Mutations in a minibinder against Hin recombinase

The target was Hin recombinase from an unclassified Rhodococcus, possibly a single domain of the protein.

Target sequence: MATLEHPAPPPKTSRACPSCGHEPATRSEAAHQRADLAVSWLYLDSEVPGVIIARHHCRSCQPEEPAVDVACTVCGDGPILVGELAIGAATNSAPPEPVQRWLTEEGWQMEPTLLCPDHA

Starting binder sequence: QKRRPFVIKATIEIGGEIFRFDDGDDDPYRPPPGKKITKTFKIPGEDVTITREVESDSPDYDQRFQTATLVIEKIVFRFVRKWLKKKKQ

Here is the predicted structure of the unmutated complex.
């Protein structure tokens, strides 16, 4: 029986969290951190209008701001919207236009339903 | 946030095989949690059952609990998606 670790044998060490620098202490913690870091958190750039910044967070530094799920209709995978993007998505029951552009550039299908690149 | 106020567990059963995600996997003596929520669901059309358990040391800590629930759902679905994709190849 396997944990949620990646099945391929990884390198013996794990990368530090790119946002806060946390380094995992055990092989099990490293596997969990790799899974956490695979999730993209989308922020609106405060300096360049309409620009999306994608960040990755370990369990120690995940934001406490409002967050909204963007999920493939088939598999549920997708980024998490943070702050203004989350509020806008909740208000309109749809991703904001900058998020729609980001999704399209990443290979998502928006119509007739939201599908990730693997299901588009 | 320096400390996680909760422990996250998920068990995924695919075709009789069981896969576990457990933040406290390395600590057999961790203290009991203050609140435990368990949810189970099946993915329609697939032989996949997902059971989730999130433990909190506070019954009133809903904001961080809700965020943690969202994160664990993404992790579990990404694992299942990768597994299903591998099967189709």
């Amino acid at each position: 029986m396997a944990t949620l670790e990646h099945p391929a044998p990884p390198p013996k060490t794990s990368r530090a969290c790119p946002s806060c620098g946390h380094e995992p202490a055990t092989r099990s913690e490293a596997a969990h951190q790799r899974a956490d870091l695979a999730v993209s958190w989308l922020y609106l750039d405060s300096e360049v209008p309409g620009v999306i910044i994608a960040r990755h967070h370990c369990r120690s530094c995940q934001p406490e701001e409002p967050a909204v799920d963007v999920a493939c209709t088939v598999c549920g995978d997708g980024p998490i919207l943070v702050g203004e993007l989350a509020i806008g998505a909740a208000t309109n029951s749809a991703p904001p236009e900058p998020v729609q552009r980001w999704l399209t550039e990443e290979g998502w299908q928006m119509e007739p339903t939201l599908l990730c690149p693997d299901h588009a | 946030q320096k400390r996680r106020p909760f422990v996250i567990k998920a068990t995924i059963e695919i075709g009789g095989e069981i896969f576990r995600f457990d933040d406290g996997d390395d600590d057999p003596y961790r203290p009991p949690p203050g609140k435990k929520i368990t949810k189970t669901f099946k993915i329609p059309g697939e032989d996949v059952t997902i059971t989730r358990e999130v433990e909190s040391d506070s019954p009133d800590y809903d904001q961080r609990f809700q965020t943690a629930t969202l994160v664990i759902e993404k992790i579990v679905f990404r694992f299942v998606r990768k597994w299903l994709k591998k099967k189709k190849q």

All structures were computed models of target and binder together, and all binding outcomes were predictions rather than measurements.

In round 1, Asp23Tyr, Pro44Glu and Phe77Arg were introduced into the binder, and were a large improvement for predicted binding. On the second strand, Asp23 had formed a salt bridge with target Arg59, whereas Tyr23 lay against target Arg59 and Asp36 and hydrogen-bonded to Asp36 and Gln62. In a loop, Glu44 gained a backbone hydrogen bond to target Val74, which proline cannot donate, and another hydrogen bond to His119. On the helix, Arg77 kept the old contact with target Gly76, bonded to its backbone and paired with acidic Asp69. Each gain was chemically sensible, but the pose also shifted, and none could take sole credit. All three mutations were carried forward.

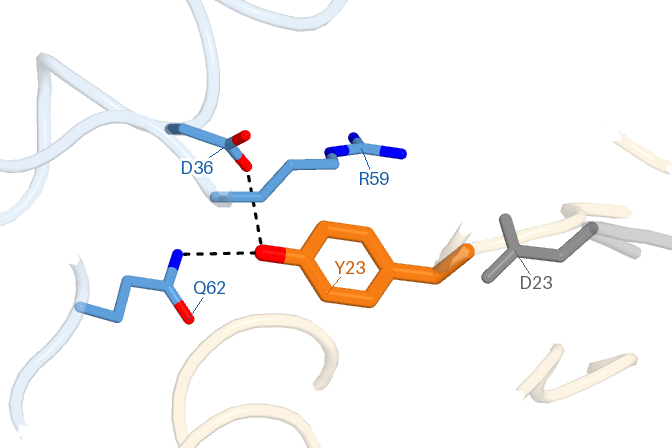
Asp23Tyr beside target Asp36, Arg59 and Gln62, with the old binder laid onto the new pose (old side chain gray, new one orange, target residues blue). Here and below, any dashes link polar atoms that lie close in one sampled model; some don't hold up in repeat predictions, and the text doesn't count them.

In round 2, Glu44Val and Val71Ser made predicted binding weaker. Val44 only grazed target Val74 and Cys75, losing the hydrogen bonds to Val74 and His119. On the helix, Ser71 still touched target Trp41 and added a hydrogen bond to Gln62. The loosened loop was a plausible cause, although a polar serine might also have suited the tryptophan poorly. Neither mutation was kept.

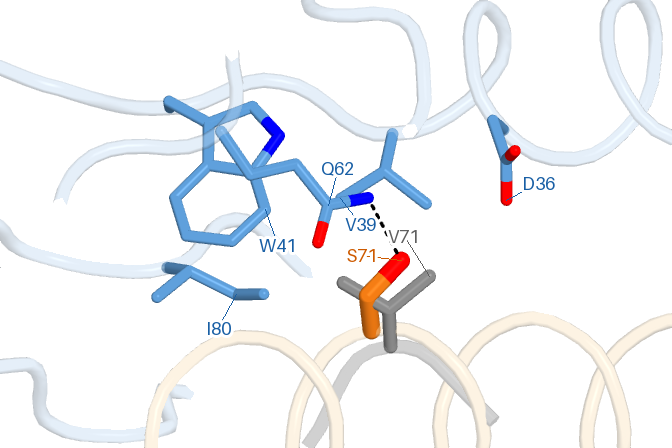
Val71Ser among target Asp36, Val39, Trp41, Gln62 and Ile80.

Round 3 made three changes to the binder: Asp22Glu, Ser56Glu and Thr67Ile. The predicted outcome was an improvement. Binder positions 22 and 56 had no lasting target contact before or after. On the helix, Ile67 gave up threonine's hydrogen bond to the backbone of target Pro63 but stayed against Trp41, and binder Lys74 gained contact with target Ile80. A larger nonpolar group beside the tryptophan ring may have helped, though it was not tested alone. All three were retained.

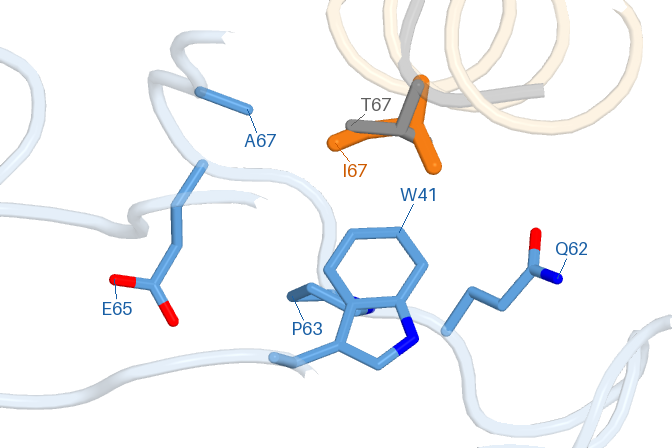
Thr67Ile with target Trp41, Gln62, Pro63, Glu65 and Ala67.

Per the model, the round 4 mutations Arg4Leu and Lys42Glu probably lowered affinity for the target. Leu4, in the N-terminal loop, brushed target Arg59, where the arginine had made no stable contact. Position 42, on the third strand, remained at the fringe of target Val74. These marginal contacts did not explain the decline, and the pair was dropped.

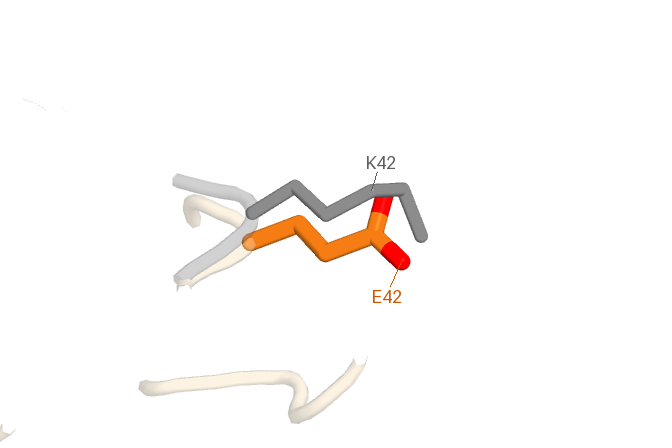
Lys42Glu, with no target residue close enough to be drawn.

Relative to the best design so far, Arg3Ile and Arg77Ser in round 5 made the modeled interaction neither clearly stronger nor weaker. Ile3 lost a salt bridge to target Glu64. Ser77 lost the one to target Asp69, but hydrogen-bonded to the backbone of Cys75 and Asp77. Both salt bridges therefore seemed dispensable, perhaps because the new bonds compensated. The mutations were not adopted.

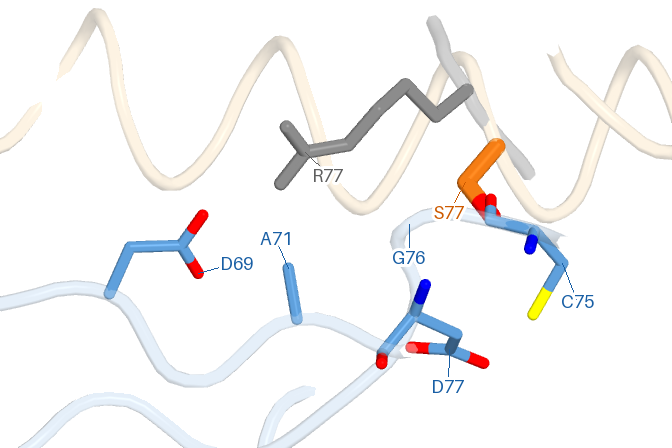
Arg77Ser near target Asp69, Cys75, Gly76 and Asp77.

Under Tyr23Phe, Ile43Tyr and Arg81Tyr in round 6, predicted affinity went down sharply. Lacking the hydroxyl, Phe23 lost the hydrogen bonds to target Asp36 and Gln62 and rested against His32 and Arg59. On the third strand, Tyr43 touched target Val74 instead of Cys75. On the helix, Tyr81 hydrogen-bonded to target His119 but could not replace arginine's salt bridges to Asp77 and Asp118. Binder Glu44 also lost its hydrogen bonds, and Arg77 its salt bridge. The combined loss of polar contacts probably outweighed the new packing, and the set was rejected.

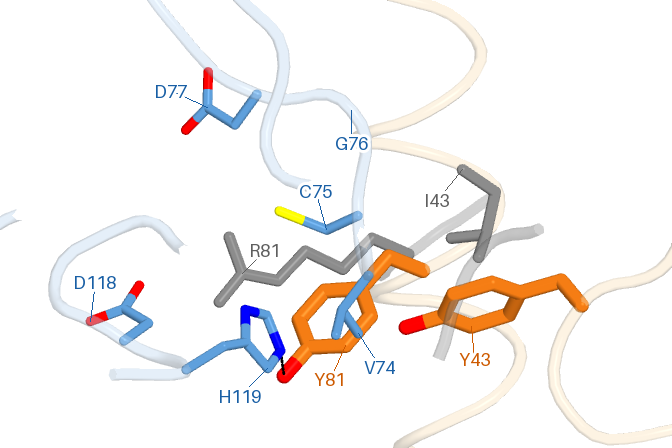
Arg81Tyr and Ile43Tyr with target Val74, Cys75, Asp77, Asp118 and His119.

Introduced in round 7, Arg4Leu and Arg64Ser were an improvement for predicted binding. Leu4 now packed against target Arg59, while on the helix Ser64 kept little of arginine's contact with target Glu64. The binder's N-terminus rearranged: Gln1 reached target Glu29 and Arg59, the Lys2 backbone bonded to Arg59, and Arg3 lost its salt bridge. Because Arg4Leu had also featured in the round 4 decline, its value could not be judged apart from its partner. Both mutations were carried forward.

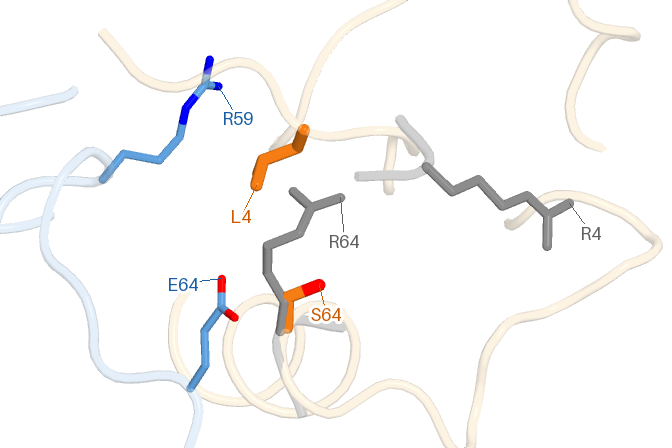
Arg64Ser and Arg4Leu with target Arg59 and Glu64.

In round 8, Ile12Val, Ala68Gly and Lys74Arg made predicted binding much weaker. Binder positions 12 and 68 had no steady hold on the target. On the helix, Lys74 had paired with target Asp69 and hydrogen-bonded to the backbone of Val70, Gly76 and Gly78. Arg74 kept the salt bridge but, of those bonds, only the one to Gly78. This site seemed to fit lysine's compact amino group better than a broad guanidinium, although Gly68 might also have destabilized the helix. None was kept.

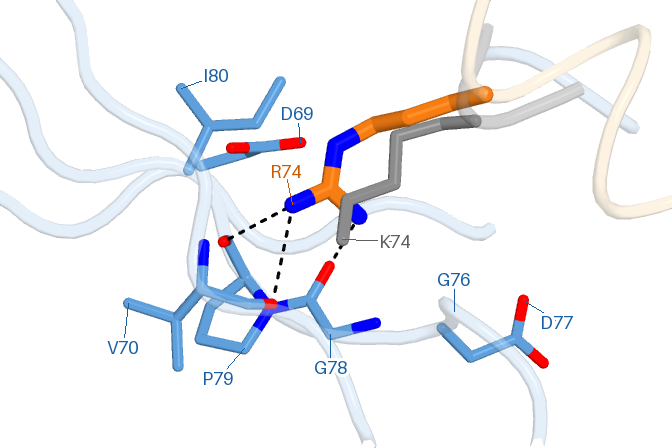
Lys74Arg with target Asp69, Val70, Gly76, Gly78 and Ile80.

Round 9 brought two changes, Asp26Glu and Val71Ala, and the computed outcome was an improvement. Loop position 26 stayed clear of the target, and Ala71 touched target Trp41 as valine had. Binder Gln1, Leu4 and Glu22 gained contacts with target His22, Gln62 and His32, respectively, while Gln1 and Lys2 let go of Arg59. A smaller side chain that was still nonpolar, unlike the earlier serine, may have let the helix settle better. Both mutations were retained.

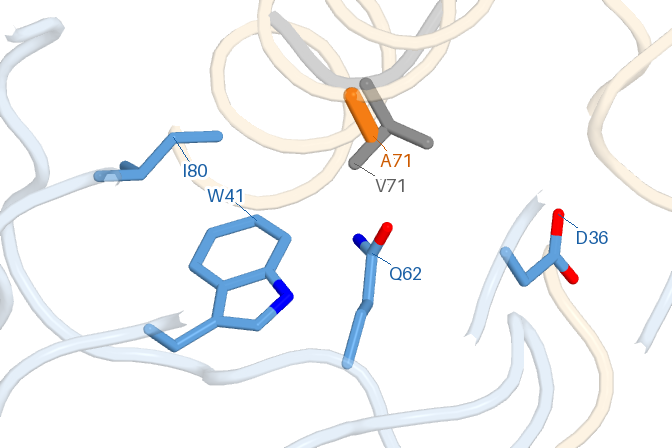
Val71Ala with target Asp36, Trp41, Gln62 and Ile80.

Per the model, Thr11Ile, Ile14Val and Arg52Phe in round 10 probably lowered affinity by a wide margin. All lay on binder strands without steady target contact, yet binder Leu4 and Ser64 lost their contacts with target Gln62, and Glu22 left target His32. An indirect effect through the sheet was possible, and the mutations were discarded.

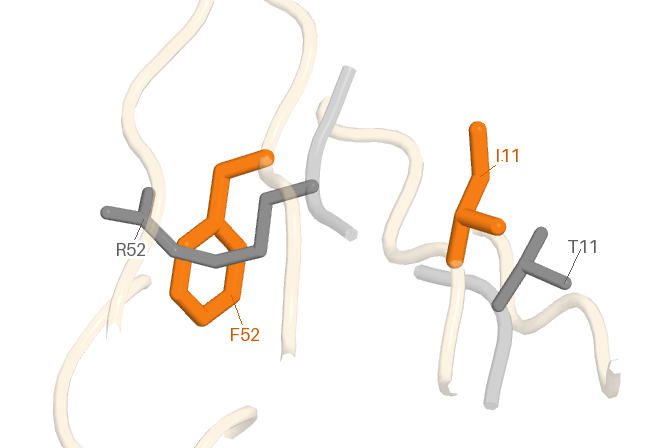
Thr11Ile and Arg52Phe, with no target residue within drawing range.

Relative to the best design so far, Arg20Ile, Lys42Glu and Trp83Tyr in round 11 made the predicted interaction far weaker. Of these binder residues, only Lys42 had been within reach of the target, just brushing Val74, and Glu42 lost even that. The contacts gained in round 9 also disappeared. Lys42Glu had now accompanied two declines, though without a clear structural reason. The set was dropped.

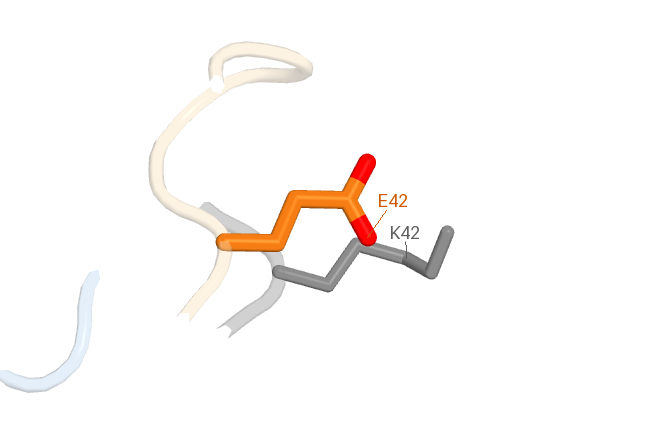
Lys42Glu, shown without target residues because none lay close enough.

Under Pro28Ala and Ala68Gly in round 12, predicted affinity fell steeply. Loop residue Pro28 had made no stable target contact, and Ala68 had only skimmed target Gln62. The variant could not be placed reliably on the target. Both mutations add backbone flexibility, which may have loosened the binder's fold, and neither was kept.

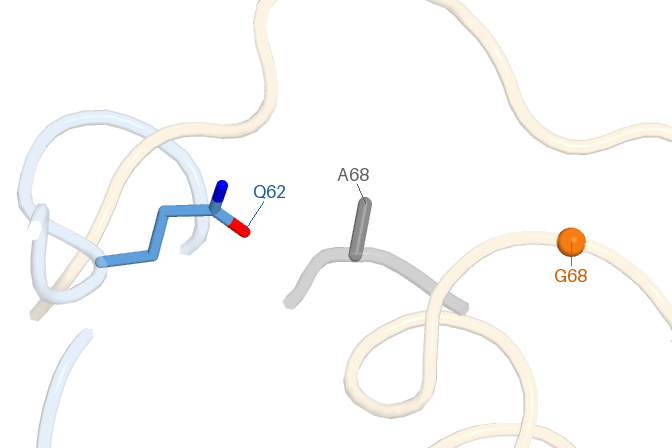
Ala68Gly near target Gln62, with the variant laid onto the earlier pose.

Introduced in round 13, Asp27Glu, Lys36Tyr and Val54Ile were a large setback for predicted binding. These loop and strand positions lay off the interface before and after. Binder Leu4 nevertheless left target Gln62, and Glu22 lost its contacts with target His32 and Arg59. The mutated sites offered no direct explanation, and the set was rejected.

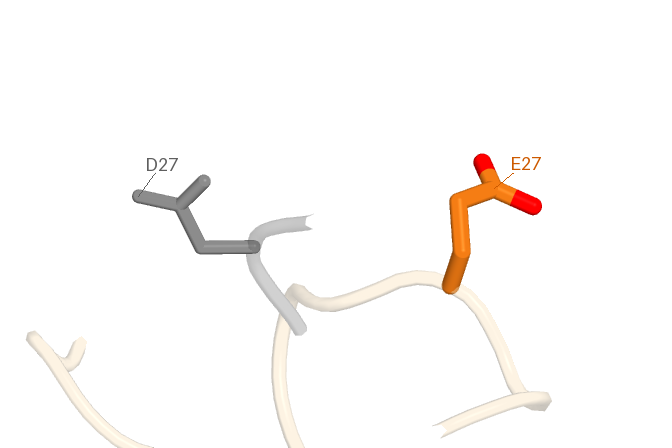
Asp27Glu, with the old binder laid onto the new pose and no target residue near enough to draw.

In round 14, Glu22His, Tyr23Gln and Ile67Met made predicted binding much weaker. Binder Glu22 and Tyr23 had together engaged target His32, Asp36, Arg59 and Gln62, while Ile67 had nestled against target Trp41 and the Gln62 to Glu64 loop. No trustworthy pose emerged, so the new contacts were unknown. Replacing a ring and a branched side chain with flexible ones may have weakened both patches. The mutations were discarded.

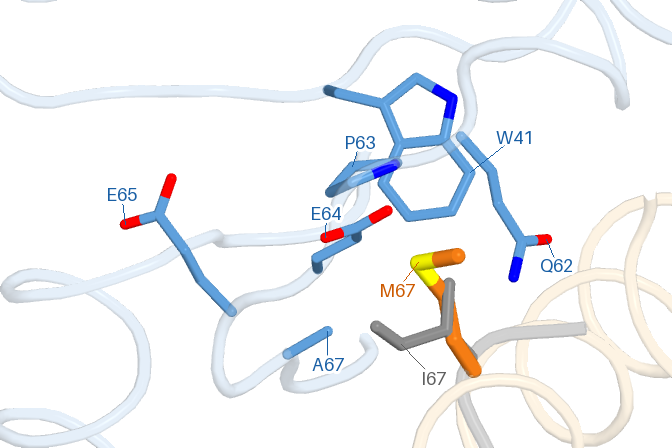
Ile67Met with target Trp41, Gln62, Pro63 and Glu64, the variant laid onto the earlier pose.

Round 15 changed the binder by Glu22Met, Arg81Ser and Lys85Glu. The predicted outcome was a steep decline, and the variant's placement was uncertain. Besides replacing Glu22 next to target His32, the set removed the salt bridges from Arg81 to target Asp77 and Asp118 and from Lys85 to Asp118. Glutamate would probably be repelled by this acidic patch. None was retained.

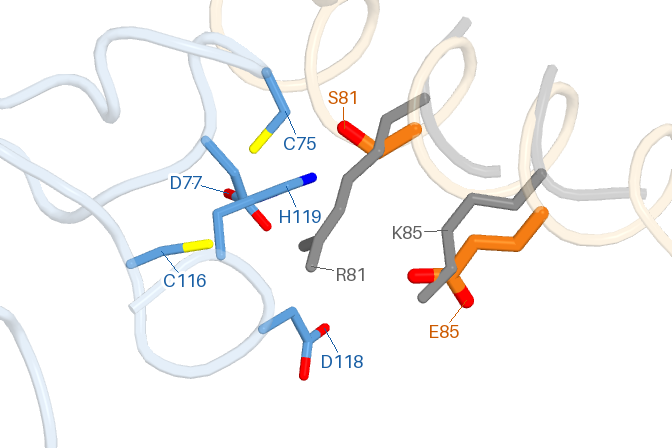
Arg81Ser and Lys85Glu with target Asp77, Asp118 and His119, the variant laid onto the earlier pose.

Per the model, Thr11Ile and Ala68Gly in round 16 probably reduced affinity greatly. Neither binder position had made substantial target contact, yet no dependable pose was found. Every variant carrying Gly68 had fared badly, consistent with glycine weakening the helix, but Ile11 had also appeared in an earlier decline. The pair was dropped.

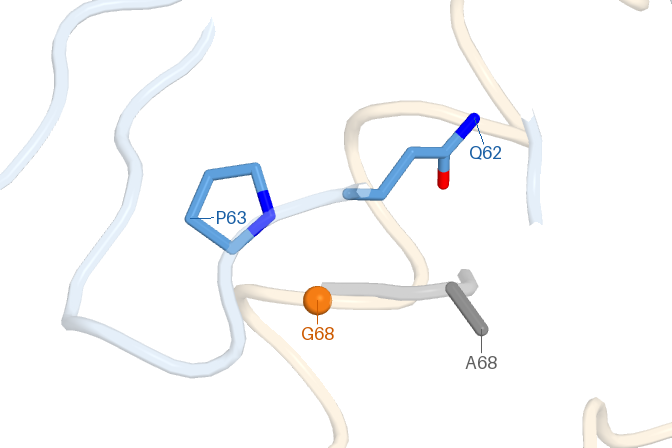
Ala68Gly near target Gln62 and Pro63.

Relative to the best design so far, Leu4Tyr, Ser64His and Lys74Asn in round 17 made the modeled interaction far weaker, leaving the pose in doubt. Binder Leu4 had touched target Gln62 and Ser64 had hydrogen-bonded to it, and bulkier rings may have crowded that spot. Asn74, short and uncharged, was unlikely to reproduce lysine's bonds to target Asp69 and the nearby backbone. The set was rejected.

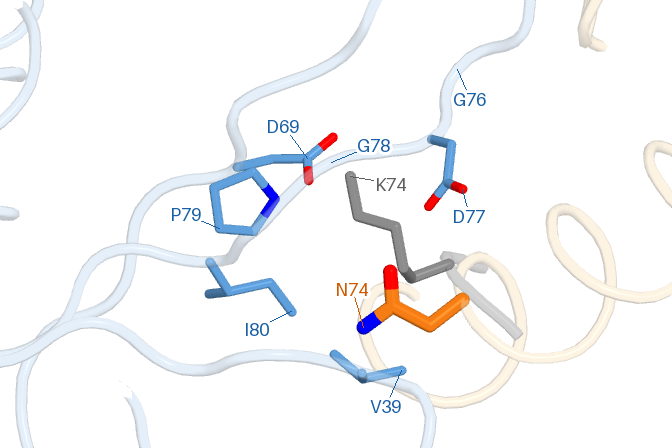
Lys74Asn with target Asp69, Gly76, Gly78 and Ile80, the variant laid onto the earlier pose.

Under Glu44Leu and Ile67Tyr in round 18, predicted affinity went down markedly, and the binder had no reliable placement. Leu44, like the earlier valine, lacked a side chain able to hydrogen-bond to target His119. Tyr67 may have been too large for the space isoleucine had filled beside target Trp41. Neither was kept.

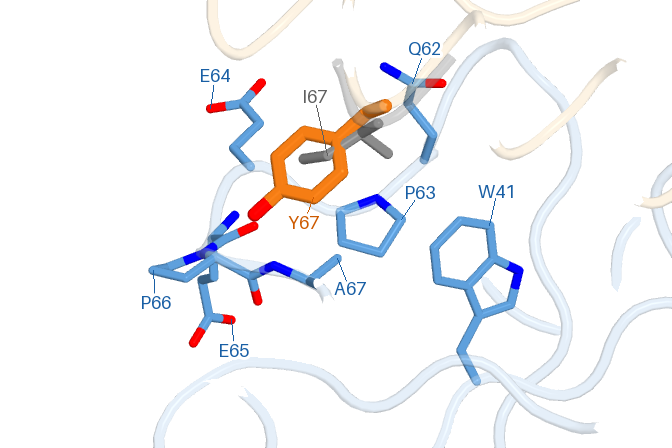
Ile67Tyr with target Trp41, Gln62, Pro63 and Glu64, the variant laid onto the earlier pose.

Introduced in round 19, Ala10Gly and Ile18Thr were a large setback for predicted binding. Neither strand position held the target before or after. Binder Tyr23 gained hydrogen bonds to target His32 and Asp36, but the contacts gained in round 9 were lost. Removing nonpolar bulk may have unsettled the sheet, and both mutations were discarded.

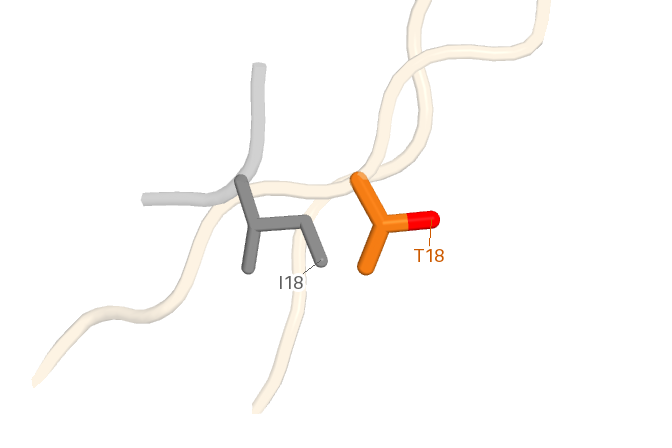
Ile18Thr, with the old binder laid onto the new pose and no target residue close enough to show.

The best design overall came from round 9 and combined the mutations of rounds 1, 3, 7 and 9. It was predicted to bind far better than the starting design, with a confidently modeled interface.

Final binder sequence: QKRLPFVIKATIEIGGEIFRFEYGDEDPYRPPPGKKITKTFKIEGEDVTITREVEEDSPDYDQSFQIATLAIEKIVRRFVRKWLKKKKQ

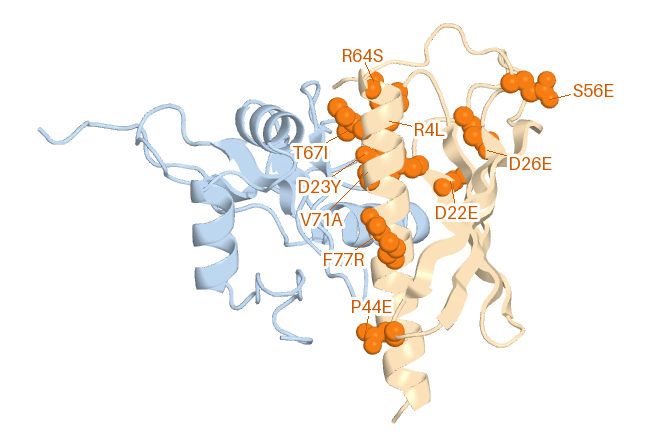
The whole final complex, with the target pale blue, the binder pale orange and side chains that differ from the start as orange spheres.

Although no mutation was tested alone, the predictions favored a binder helix presenting positive charges to the target's acidic surface. Lys74 engaged target Asp69 and the adjacent loop backbone, Arg78 and Arg81 paired with target Asp77, and Arg81 and Lys85 with target Asp118, whereas binder Arg77 appeared replaceable. Along the same helix, they favored nonpolar Ile67 and small Ala71 against target Trp41, with Leu70 and Ile75 packing nearby, and a small polar Ser64 beside target Gln62. Outside the helix, they favored tyrosine at binder position 23, with its ring against target Arg59 and its hydroxyl available for hydrogen bonding, and glutamate at position 44, bonding to target Val74 and His119.

The predictions disfavored variants that replaced binder Lys74, removed the positive charges at 81 and 85, or carried a nonpolar residue at 44, tyrosine at 67, glycine at 68 or glutamate at 42. Several variants altered only outside the interface also fared much worse, which suggested that the sheet supporting these contacts needed preserving too.